Mutations in a nanobody designed against a bacterial carrier domain-containing protein

A lone cysteine, set among arginines on a helix, marks the site on the target, a bacterial carrier domain-containing protein. The binder is a 115-residue nanobody (VHH). All structures and binding outcomes here come from computational prediction, not measurement.

Target sequence: MKSSRGETHHGQRRSRLPTGKKHLVTLEEVRCRLRSLLHEIAGIEPDEITEDAAFDTTLVIQSVQLVELQVALEEEFETELDPVYMVELNRFGDIAEYIYRRARGEEVP

Starting nanobody: QVQLVESGGGLVQAGGSLRLSCAASGFDLSSYVTYWYRQAPGKEREWVAAIYPNGSYTEYADSVKGRFTISRDNAKNTVYLQMNSLKPEDTAVYYCYVYDGRDYWGQGTQVTVSA

A model of the two together, with the target as the first chain:
Amino acid sequence: MKSSRGETHHGQRRSRLPTGKKHLVTLEEVRCRLRSLLHEIAGIEPDEITEDAAFDTTLVIQSVQLVELQVALEEEFETELDPVYMVELNRFGDIAEYIYRRARGEEVP
Amino acid sequence: QVQLVESGGGLVQAGGSLRLSCAASGFDLSSYVTYWYRQAPGKEREWVAAIYPNGSYTEYADSVKGRFTISRDNAKNTVYLQMNSLKPEDTAVYYCYVYDGRDYWGQGTQVTVSA
């Protein structure tokens, strides 16, 4: 039950650029950030994380790591992500595009 | 306590080169992915490049690939952005950024590329 108190993060500030305005996320950025988190959470070398890399077979992401990844991604991009849908997508490139669409406010799973 | 300080910006003619620096205090850049972002007047901020802790893996936005090179000097705790073949559309304030569960931004350094 670590930090699962239902506390919201809308009181936390992500960016302190001069304007205070959130930047728009690009797909290139999402790929870079997702790759960075895979490296940090699962110890995967970034050059192994290609567009078609499969979370289950190529990267061998374990269930605990996927949950940790989901939490980090939701915090960073300030959106909710469906882990069942992420498992269905499986490929790095498809998951990155899903995160990108969610971060822009699209109504996808 | 954590600070990122960019430097090296300036005015340069199109086709020219600049090298930006991002010096860190309060943490070790070699332990984190370090990013460069830029924001042109009247536009939204955009990602430019990233360098991973091992120093060998780098990523670039398509608009700068082949022209910009990100690198790190661990002894100086500093990340660099070498910008070659500069174009007027590269004109922007350039920021370095690190994420460790929190966002850390530098103050930015202005790059102006004249035609």
């Amino acid at each position: 039950m670590k930090s699962s108190r239902g506390e919201t993060h809308h009181g936390q500030r992500r960016s302190r650029l001069p304007t205070g305005k959130k930047h728009l996320v690009t797909l290139e950025e999402v790929r870079c950030r997702l790759r960075s988190l895979l490296h940090e959470i699962a110890g995967i070398e970034p050059d192994e994380i290609t567009e078609d890399a499969a979370f289950d077979t190529t990267l061998v992401i374990q269930s605990v790591q996927l949950v940790e990844l989901q939490v980090a991604l939701e915090e960073e991009f300030e959106t909710e992500l469906d882990p069942v849908y992420m498992v269905e997508l499986n490929r790095f490139g498809d998951i990155a595009e899903y995160i990108y669409r969610r971060a822009r406010g699209e109504e996808v799973p | 306590q954590v600070q990122l300080v960019e430097s090296g910006g300036g005015l340069v003619q199109a086709g020219g080169s600049l090298r930006l620096s991002c010096a860190a205090s309060g943490f070790d850049l070699s332990s984190y992915v370090t990013y460069w972002y830029r924001q042109a007047p009247g536009k939204e901020r955009e990602w430019v490049a990233a360098i991973y802790p091992n120093g060998s893996y780098t990523e670039y936005a398509d608009s700068v690939k082949g022209r910009f090179t990100i690198s790190r000097d661990n002894a100086k705790n500093t990340v660099y952005l070498q910008m070659n073949s500069l174009k007027p559309e590269d004109t922007a304030v350039y920021y370095c950024y690190v994420y460790d569960g929190r966002d850390y931004w530098g103050q930015g350094t202005q790059v102006t590329v004249s035609a």

Numbering is sequential along each chain and follows no antibody scheme. In the starting model, nanobody framework residue Tyr37 hydrogen-bonds to target Glu29 and Arg33, while framework Trp47 lies against target Glu28, Glu29 and Cys32. In CDR2, the nanobody's second complementarity-determining region, Glu59 forms a salt bridge with target Arg35. Each candidate mutates the current lead, the best nanobody up to that point.

(1) The first candidate carries Tyr52→Phe in CDR2. The tyrosine touches target Arg35, Ser36, His39 and Pro46 and hydrogen-bonds to the Ser36 backbone. The modelled interface improves, and the candidate becomes the current lead. Phe52 gives up that bond and His39 but reaches target Cys32. Nanobody Pro53 now meets His39, and framework Glu44 and Arg45 gain contacts with target His23 and Leu24, respectively. Without its hydroxyl, the ring may settle more comfortably against the helix.

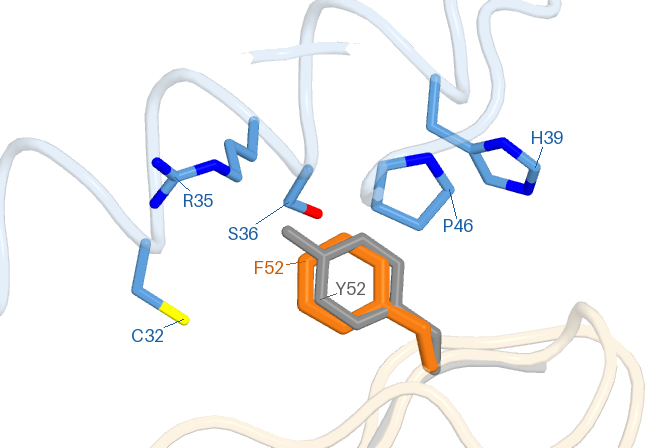
Tyr52→Phe, with the old side chain gray, the new one orange, and target Cys32, Arg35, Ser36, His39 and Pro46 blue. These views use one predicted model apiece and draw its polar contacts as dashes; the discussion ignores those that don't recur across predictions.

(2) Tyr57→Pro replaces a CDR2 ring that rests on target Arg35, Pro46 and Asp47. The candidate is inferior by the score and is set aside. Proline keeps only the Pro46 contact and the nanobody shifts, so lost packing is a plausible cost in this background.

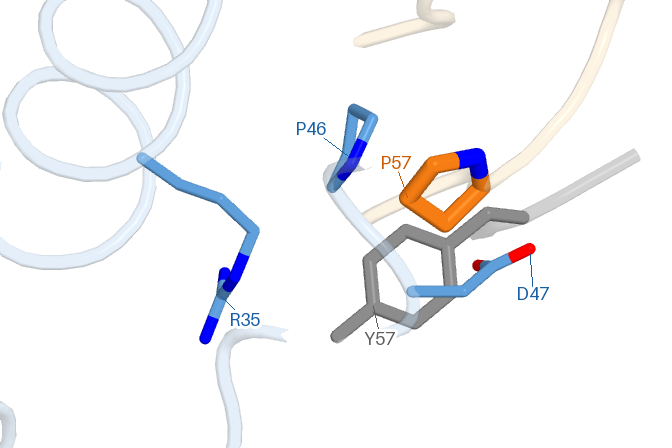
Tyr57→Pro beside target Arg35, Pro46 and Asp47.

(3) Phe52→Ser is combined with Tyr99→Leu and Asp103→Ile in CDR3. In the current lead, Phe52 covers target Cys32, Arg35, Ser36 and Pro46, while the other two lack stable contacts. Predicted affinity falls sharply, and the set is dropped. The nanobody can no longer be placed reliably. Losing the ring at 52 is a likely cause, though its effect is not isolated.

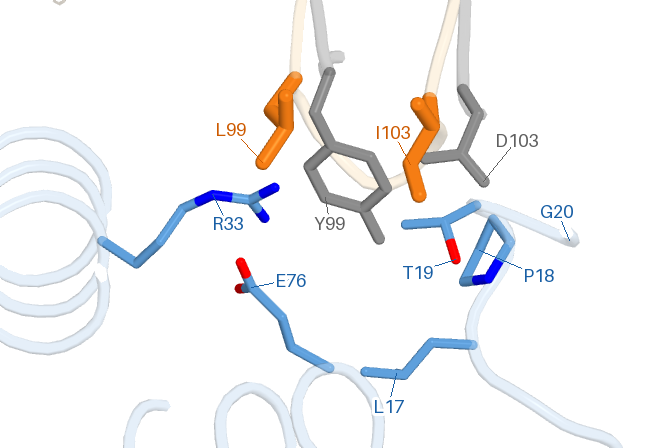
Tyr99→Leu and Asp103→Ile overlaid on the earlier pose, with target residues including Leu17, Pro18, Arg33 and Glu76.

(4) Pro53→Ser alters the CDR2 residue lying against target His39. The modelled interface deteriorates severely, and proline stays. No dependable binding geometry emerges. Proline restricts the backbone, so it may both supply a contact and hold neighboring Phe52 in position.

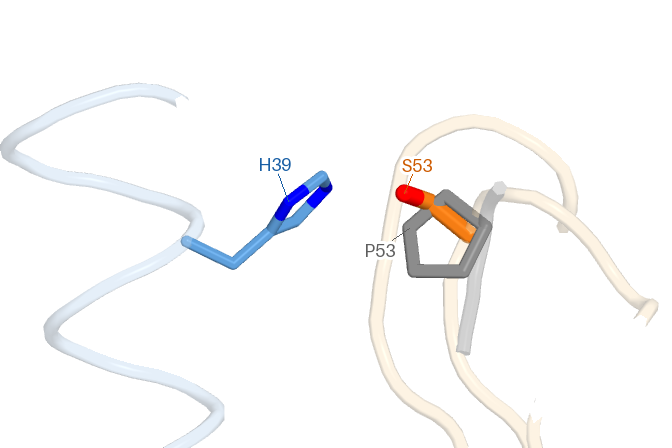
Pro53→Ser overlaid on the earlier pose, beside target His39.

(5) Phe52→Thr, Pro53→Gln and Tyr57→Val change three CDR2 residues that together touch target Cys32, Arg35, Ser36, His39, Pro46 and Asp47. The candidate is far inferior by the score and is discarded. Its placement is uncertain, perhaps because the loop loses two aromatic surfaces and a backbone restraint at once.

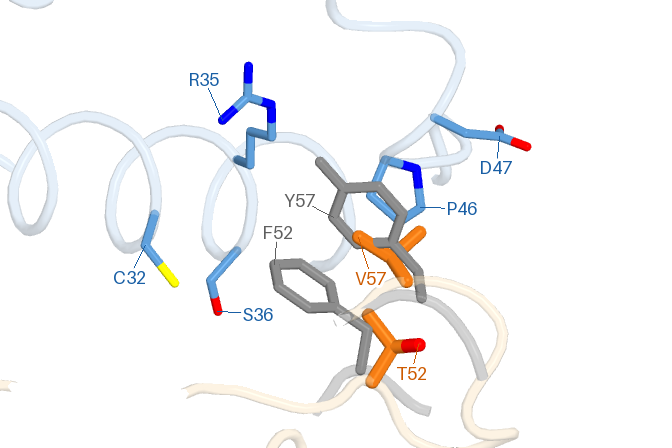
Phe52→Thr and Tyr57→Val overlaid on the earlier pose, with target Cys32, Arg35, Ser36, Pro46 and Asp47.

(6) Tyr35→Phe in CDR1 accompanies Tyr97→Gln and Tyr99→Phe in CDR3. Tyr35 contacts target Cys32 and Arg33 and hydrogen-bonds to Ser36, Tyr97 only grazes Arg33, and Tyr99 has no regular partner. The combination is expected to enhance affinity and becomes the current lead. Phe35 retains the packing without the bond, Gln97 hydrogen-bonds to Arg33, and Phe99 reaches target Leu37 and Glu40. An amide is a good acceptor for arginine and a phenyl ring suits leucine, so several mutations may contribute.

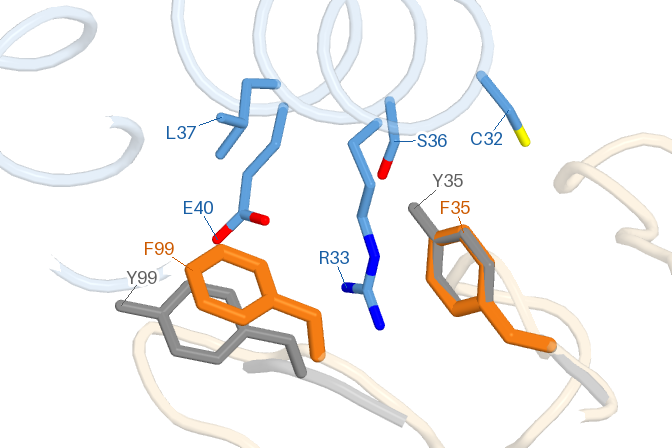
Tyr35→Phe and Tyr99→Phe near target Cys32, Arg33, Ser36, Leu37 and Glu40, with the old nanobody overlaid on the new pose.

(7) Asp100→Val removes a CDR3 carboxylate that sits close to target Glu40. The candidate is superior by the score and takes over as the current lead. Valine makes no lasting contact, which suggests that the benefit is relief of repulsion between negative charges. Elsewhere, nanobody Trp105 gains target Arg16, and Phe99 leaves target Leu37.

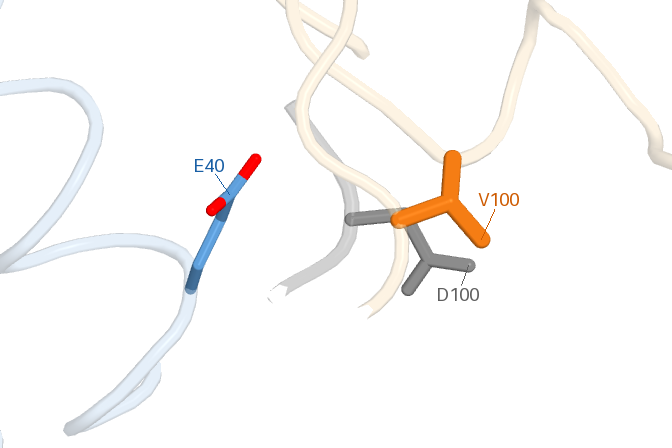
Asp100→Val near target Glu40.

(8) This candidate carries Phe35→Trp, Tyr57→Lys and Tyr104→Thr. Phe35 touches target Cys32 and Arg33, Tyr57 touches target Arg35, Pro46 and Asp47, and Tyr104 in CDR3 has no stable contact. The modelled interface deteriorates, and none is kept. Trp35 extends to target Ser36 as nanobody Val33 loses it, and Lys57 holds only Pro46. Crowding by the larger ring or thinner packing at 57 could be responsible.

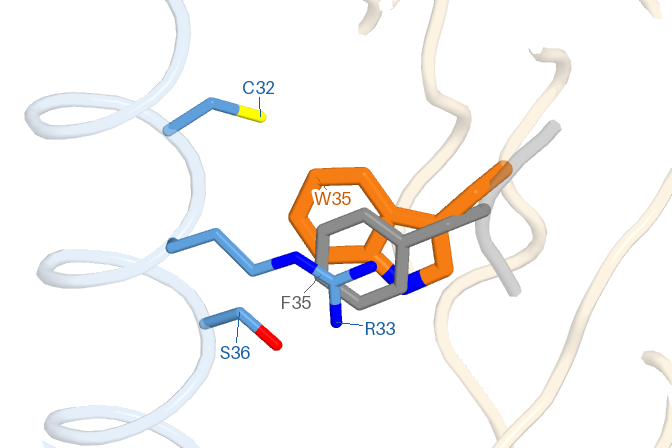
Phe35→Trp against target Cys32, Arg33 and Ser36.

(9) Ser56→Asp adds a charge at a CDR2 position with no consistent target partner. Predicted affinity is essentially unchanged, and the current lead stands. The aspartate also finds no partner, which probably explains the tolerance, although nanobody Asp62 loses its packing against target Glu28.

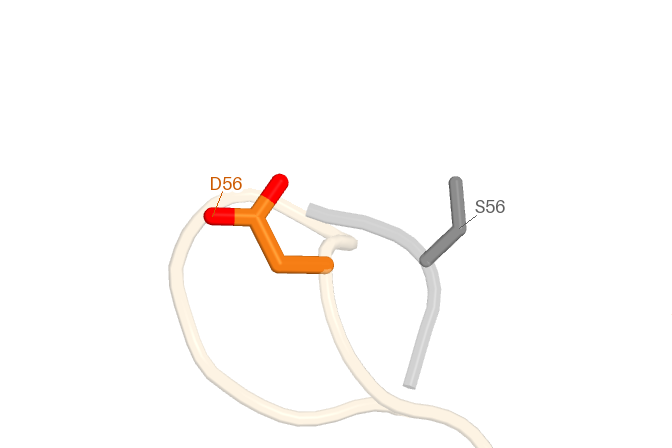
Ser56→Asp, with no target residue near enough to draw.

(10) Tyr57→Pro returns in the current lead, again replacing a ring that lies on target Arg35, Pro46 and Asp47. The candidate is about equal by the score and is not adopted. Pro57 touches only Pro46, and as the nanobody shifts, Phe99 regains target Leu37 while Trp105 loses target Arg16. The contrast with candidate 2 suggests that the tyrosine's value depends on the rest of the interface.

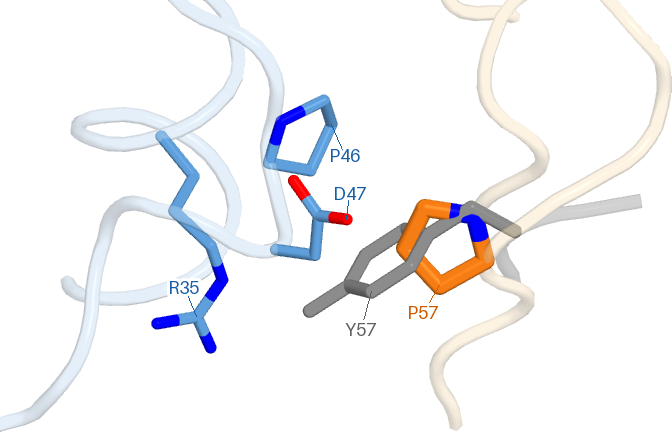
Tyr57→Pro with target Arg35, Pro46 and Asp47.

(11) Phe35→Tyr, Asn54→Ser and Tyr57→Glu are made together. Phe35 meets target Cys32 and Arg33, Asn54 in CDR2 hydrogen-bonds to target Glu45, and Tyr57 spans target Arg35, Pro46 and Asp47. The set is expected to reduce affinity greatly and is rejected. No trustworthy arrangement of the complex results. A new carboxylate near Glu45 and Asp47 may be repelled, but the other two mutations could share the blame.

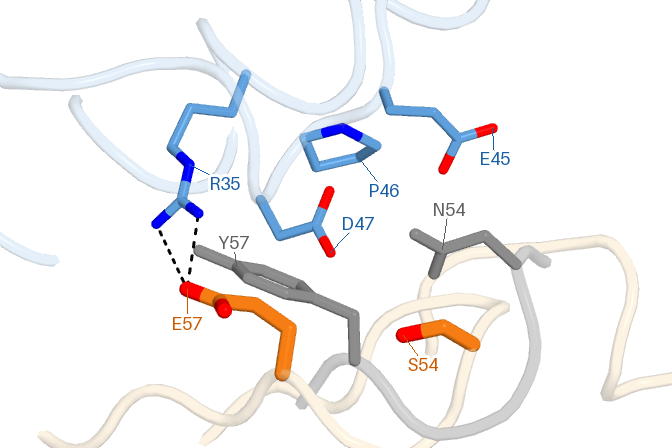
Tyr57→Glu and Asn54→Ser with target Arg35, Glu45, Pro46 and Asp47.

(12) Phe52→Tyr restores the hydroxyl to the ring covering target Cys32, Arg35, Ser36 and Pro46. The reversion is inferior by the score, so phenylalanine remains. Tyrosine recovers His39 and the bond to the Ser36 backbone on the target, but leaves Cys32. As in candidate 1, the hydrogen bond apparently does not repay the cost of accommodating a polar group.

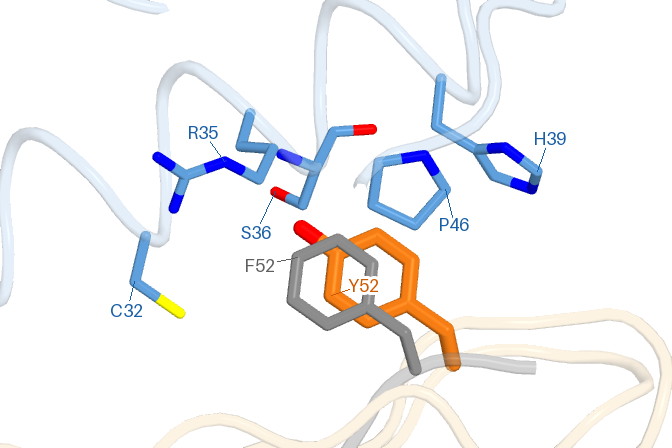
Phe52→Tyr among target Cys32, Arg35, Ser36, His39 and Pro46.

(13) Val33→Asp, Ala50→Met and Arg102→Gln place one mutation in each CDR. Val33 rests on target Ser36, Ala50 just brushes target Cys32, and Arg102 has no settled contact. The modelled interface deteriorates greatly, and the current lead is retained. Asp33 hydrogen-bonds to Ser36, Met50 presses on Cys32, and Gln102 bonds to the backbone of target Arg13. However, the nanobody moves, and its Arg45 loses backbone bonds with target Lys22 and Leu24. The new contacts seem to come at the expense of this framework attachment.

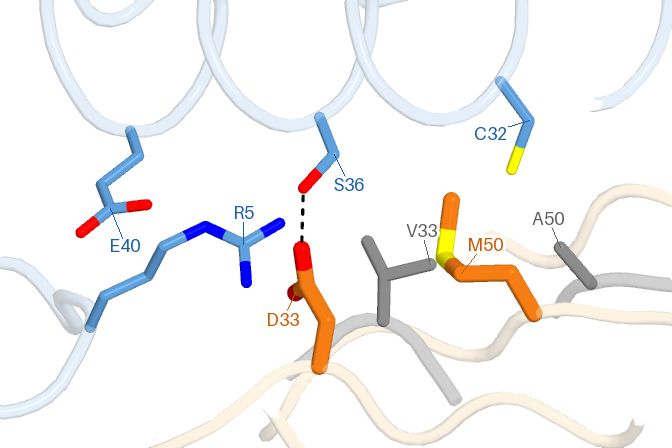
Val33→Asp and Ala50→Met with target Arg5, Cys32, Ser36 and Glu40.

(14) Phe35→Tyr, now alone, adds a hydroxyl to the ring against target Cys32 and Arg33. It is expected to reduce affinity and is not kept. Tyr35 gains a hydrogen bond to target Ser36, but the nanobody is displaced: Arg45 loses bonds to target Lys22 and His23, and Tyr95 leaves target Pro18. Satisfying the hydroxyl may draw the framework away from this target loop.

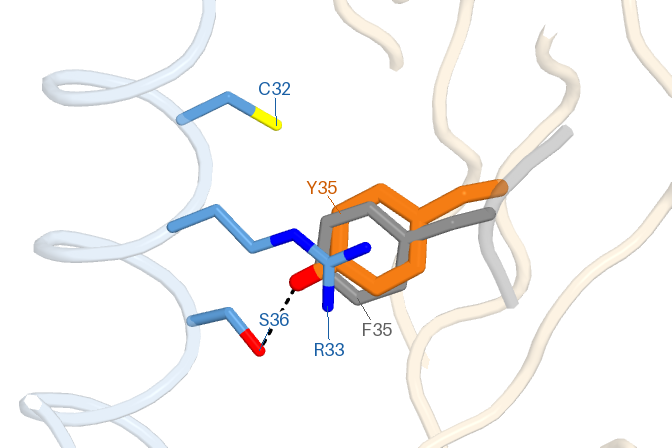
Phe35→Tyr beside target Cys32, Arg33 and Ser36.

(15) Phe52→Leu puts a branched aliphatic side chain in place of the ring on target Cys32, Arg35, Ser36 and Pro46. By the score the candidate is far inferior, and it is dropped. Leu52 touches only target Arg35 and Asp47 in a shifted complex, where nanobody Trp47, Pro53 and Tyr57 lose target Cys32, His39 and Pro46, respectively. Hydrophobicity alone appears insufficient without a broad, flat ring.

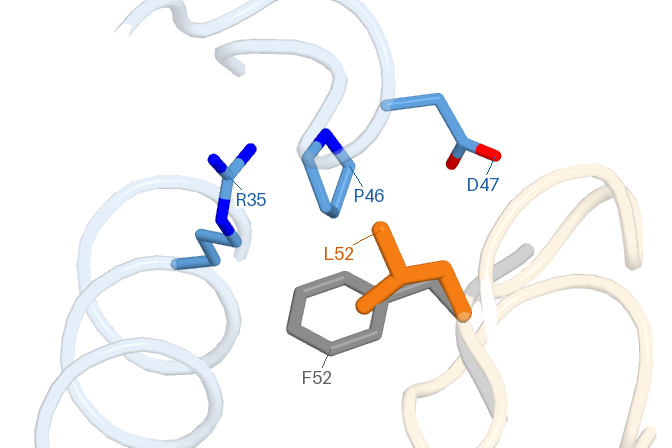
Phe52→Leu near target Arg35, Pro46 and Asp47, with the old nanobody overlaid on the new pose.

(16) Leu29→Phe in CDR1 joins Ser56→Asp and Tyr57→Pro. Of the old residues, only Tyr57 consistently touches the target, at Arg35, Pro46 and Asp47. The modelled interface improves, and all three enter the current lead. Phe29 and Asp56 make no stable contact, and Pro57 keeps only Pro46. The nanobody resettles so that its Val33 backbone bonds to target Glu40, Phe52 reaches target His39, and Phe99 regains target Leu37. Since the mutations at 56 and 57 are each neutral on the same background, Phe29 or the combination may act indirectly through loop shape.

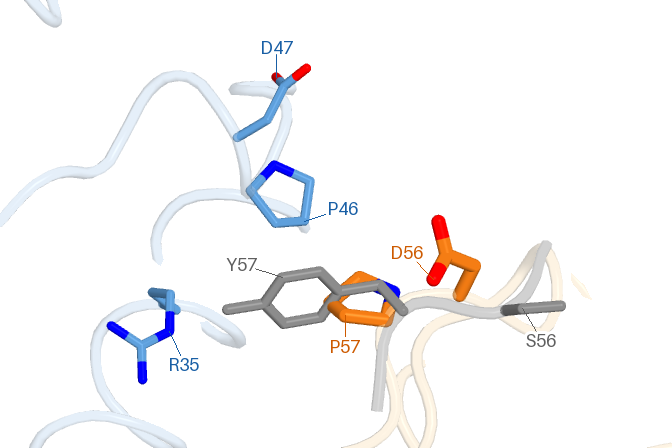
Tyr57→Pro and Ser56→Asp with target Arg35, Pro46 and Asp47.

(17) Phe52→His replaces the ring that now contacts target Arg35, Ser36, His39 and Pro46. The mutation is expected to reduce affinity sharply and is rejected. The prediction yields no reliable complex to inspect. Histidine is flat and aromatic, but probably too small and polar for this patch.

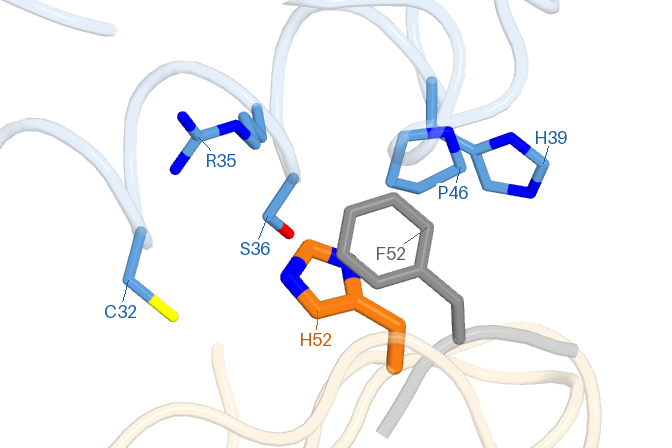
Phe52→His with target Cys32, Arg35, Ser36, His39 and Pro46.

Candidate 16 is the best design overall and is far superior to the start by the score, with a confidently predicted interface. It carries Leu29→Phe, Tyr35→Phe, Tyr52→Phe, Ser56→Asp, Tyr57→Pro, Tyr97→Gln, Tyr99→Phe and Asp100→Val.

Final nanobody: QVQLVESGGGLVQAGGSLRLSCAASGFDFSSYVTFWYRQAPGKEREWVAAIFPNGDPTEYADSVKGRFTISRDNAKNTVYLQMNSLKPEDTAVYYCQVFVGRDYWGQGTQVTVSA

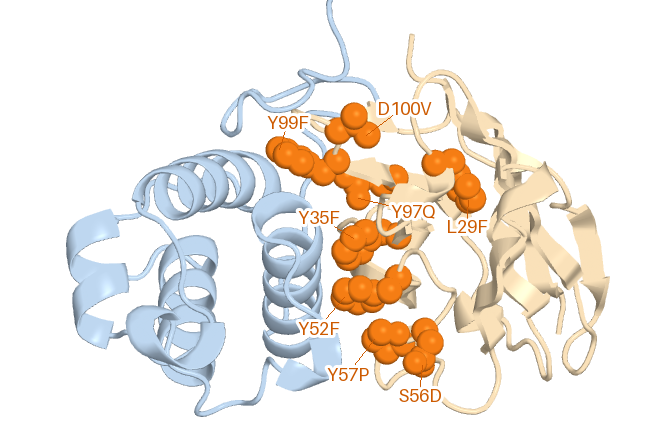
The final complex, with the target pale blue, the nanobody pale orange, and side chains that differ from the start as orange spheres.

The predictions favor a binder that lays nonpolar rings along the target helix from Cys32 to His39. Nanobody position 52 prefers phenylalanine to tyrosine, and strongly prefers it to leucine or histidine, while neighboring position 53 favors proline over serine. Position 35 also prefers phenylalanine to tyrosine, despite the hydrogen bond that tyrosine offers. In CDR3, an uncharged residue is favored at 100, near target Glu40. Gln97 facing target Arg33 and Phe99 facing target Leu37, Ala72, Glu75 and Glu76 are supported only as part of a combination, as are Phe29, Asp56 and Pro57.

Unmutated nanobody residues carry much of the remaining modelled interface, though alternatives are untested. Tyr37 bonds to target Glu29 and Arg33, Trp47 covers target Cys32, Glu59 pairs with target Arg35, and the Arg45 backbone bonds to target Lys22 and Leu24. The predictions argue against hydroxyls on the rings at 35 and 52, small or polar replacements at 52 and 53, acidic side chains close to target Glu40, and new contacts that pull the framework off the target loop.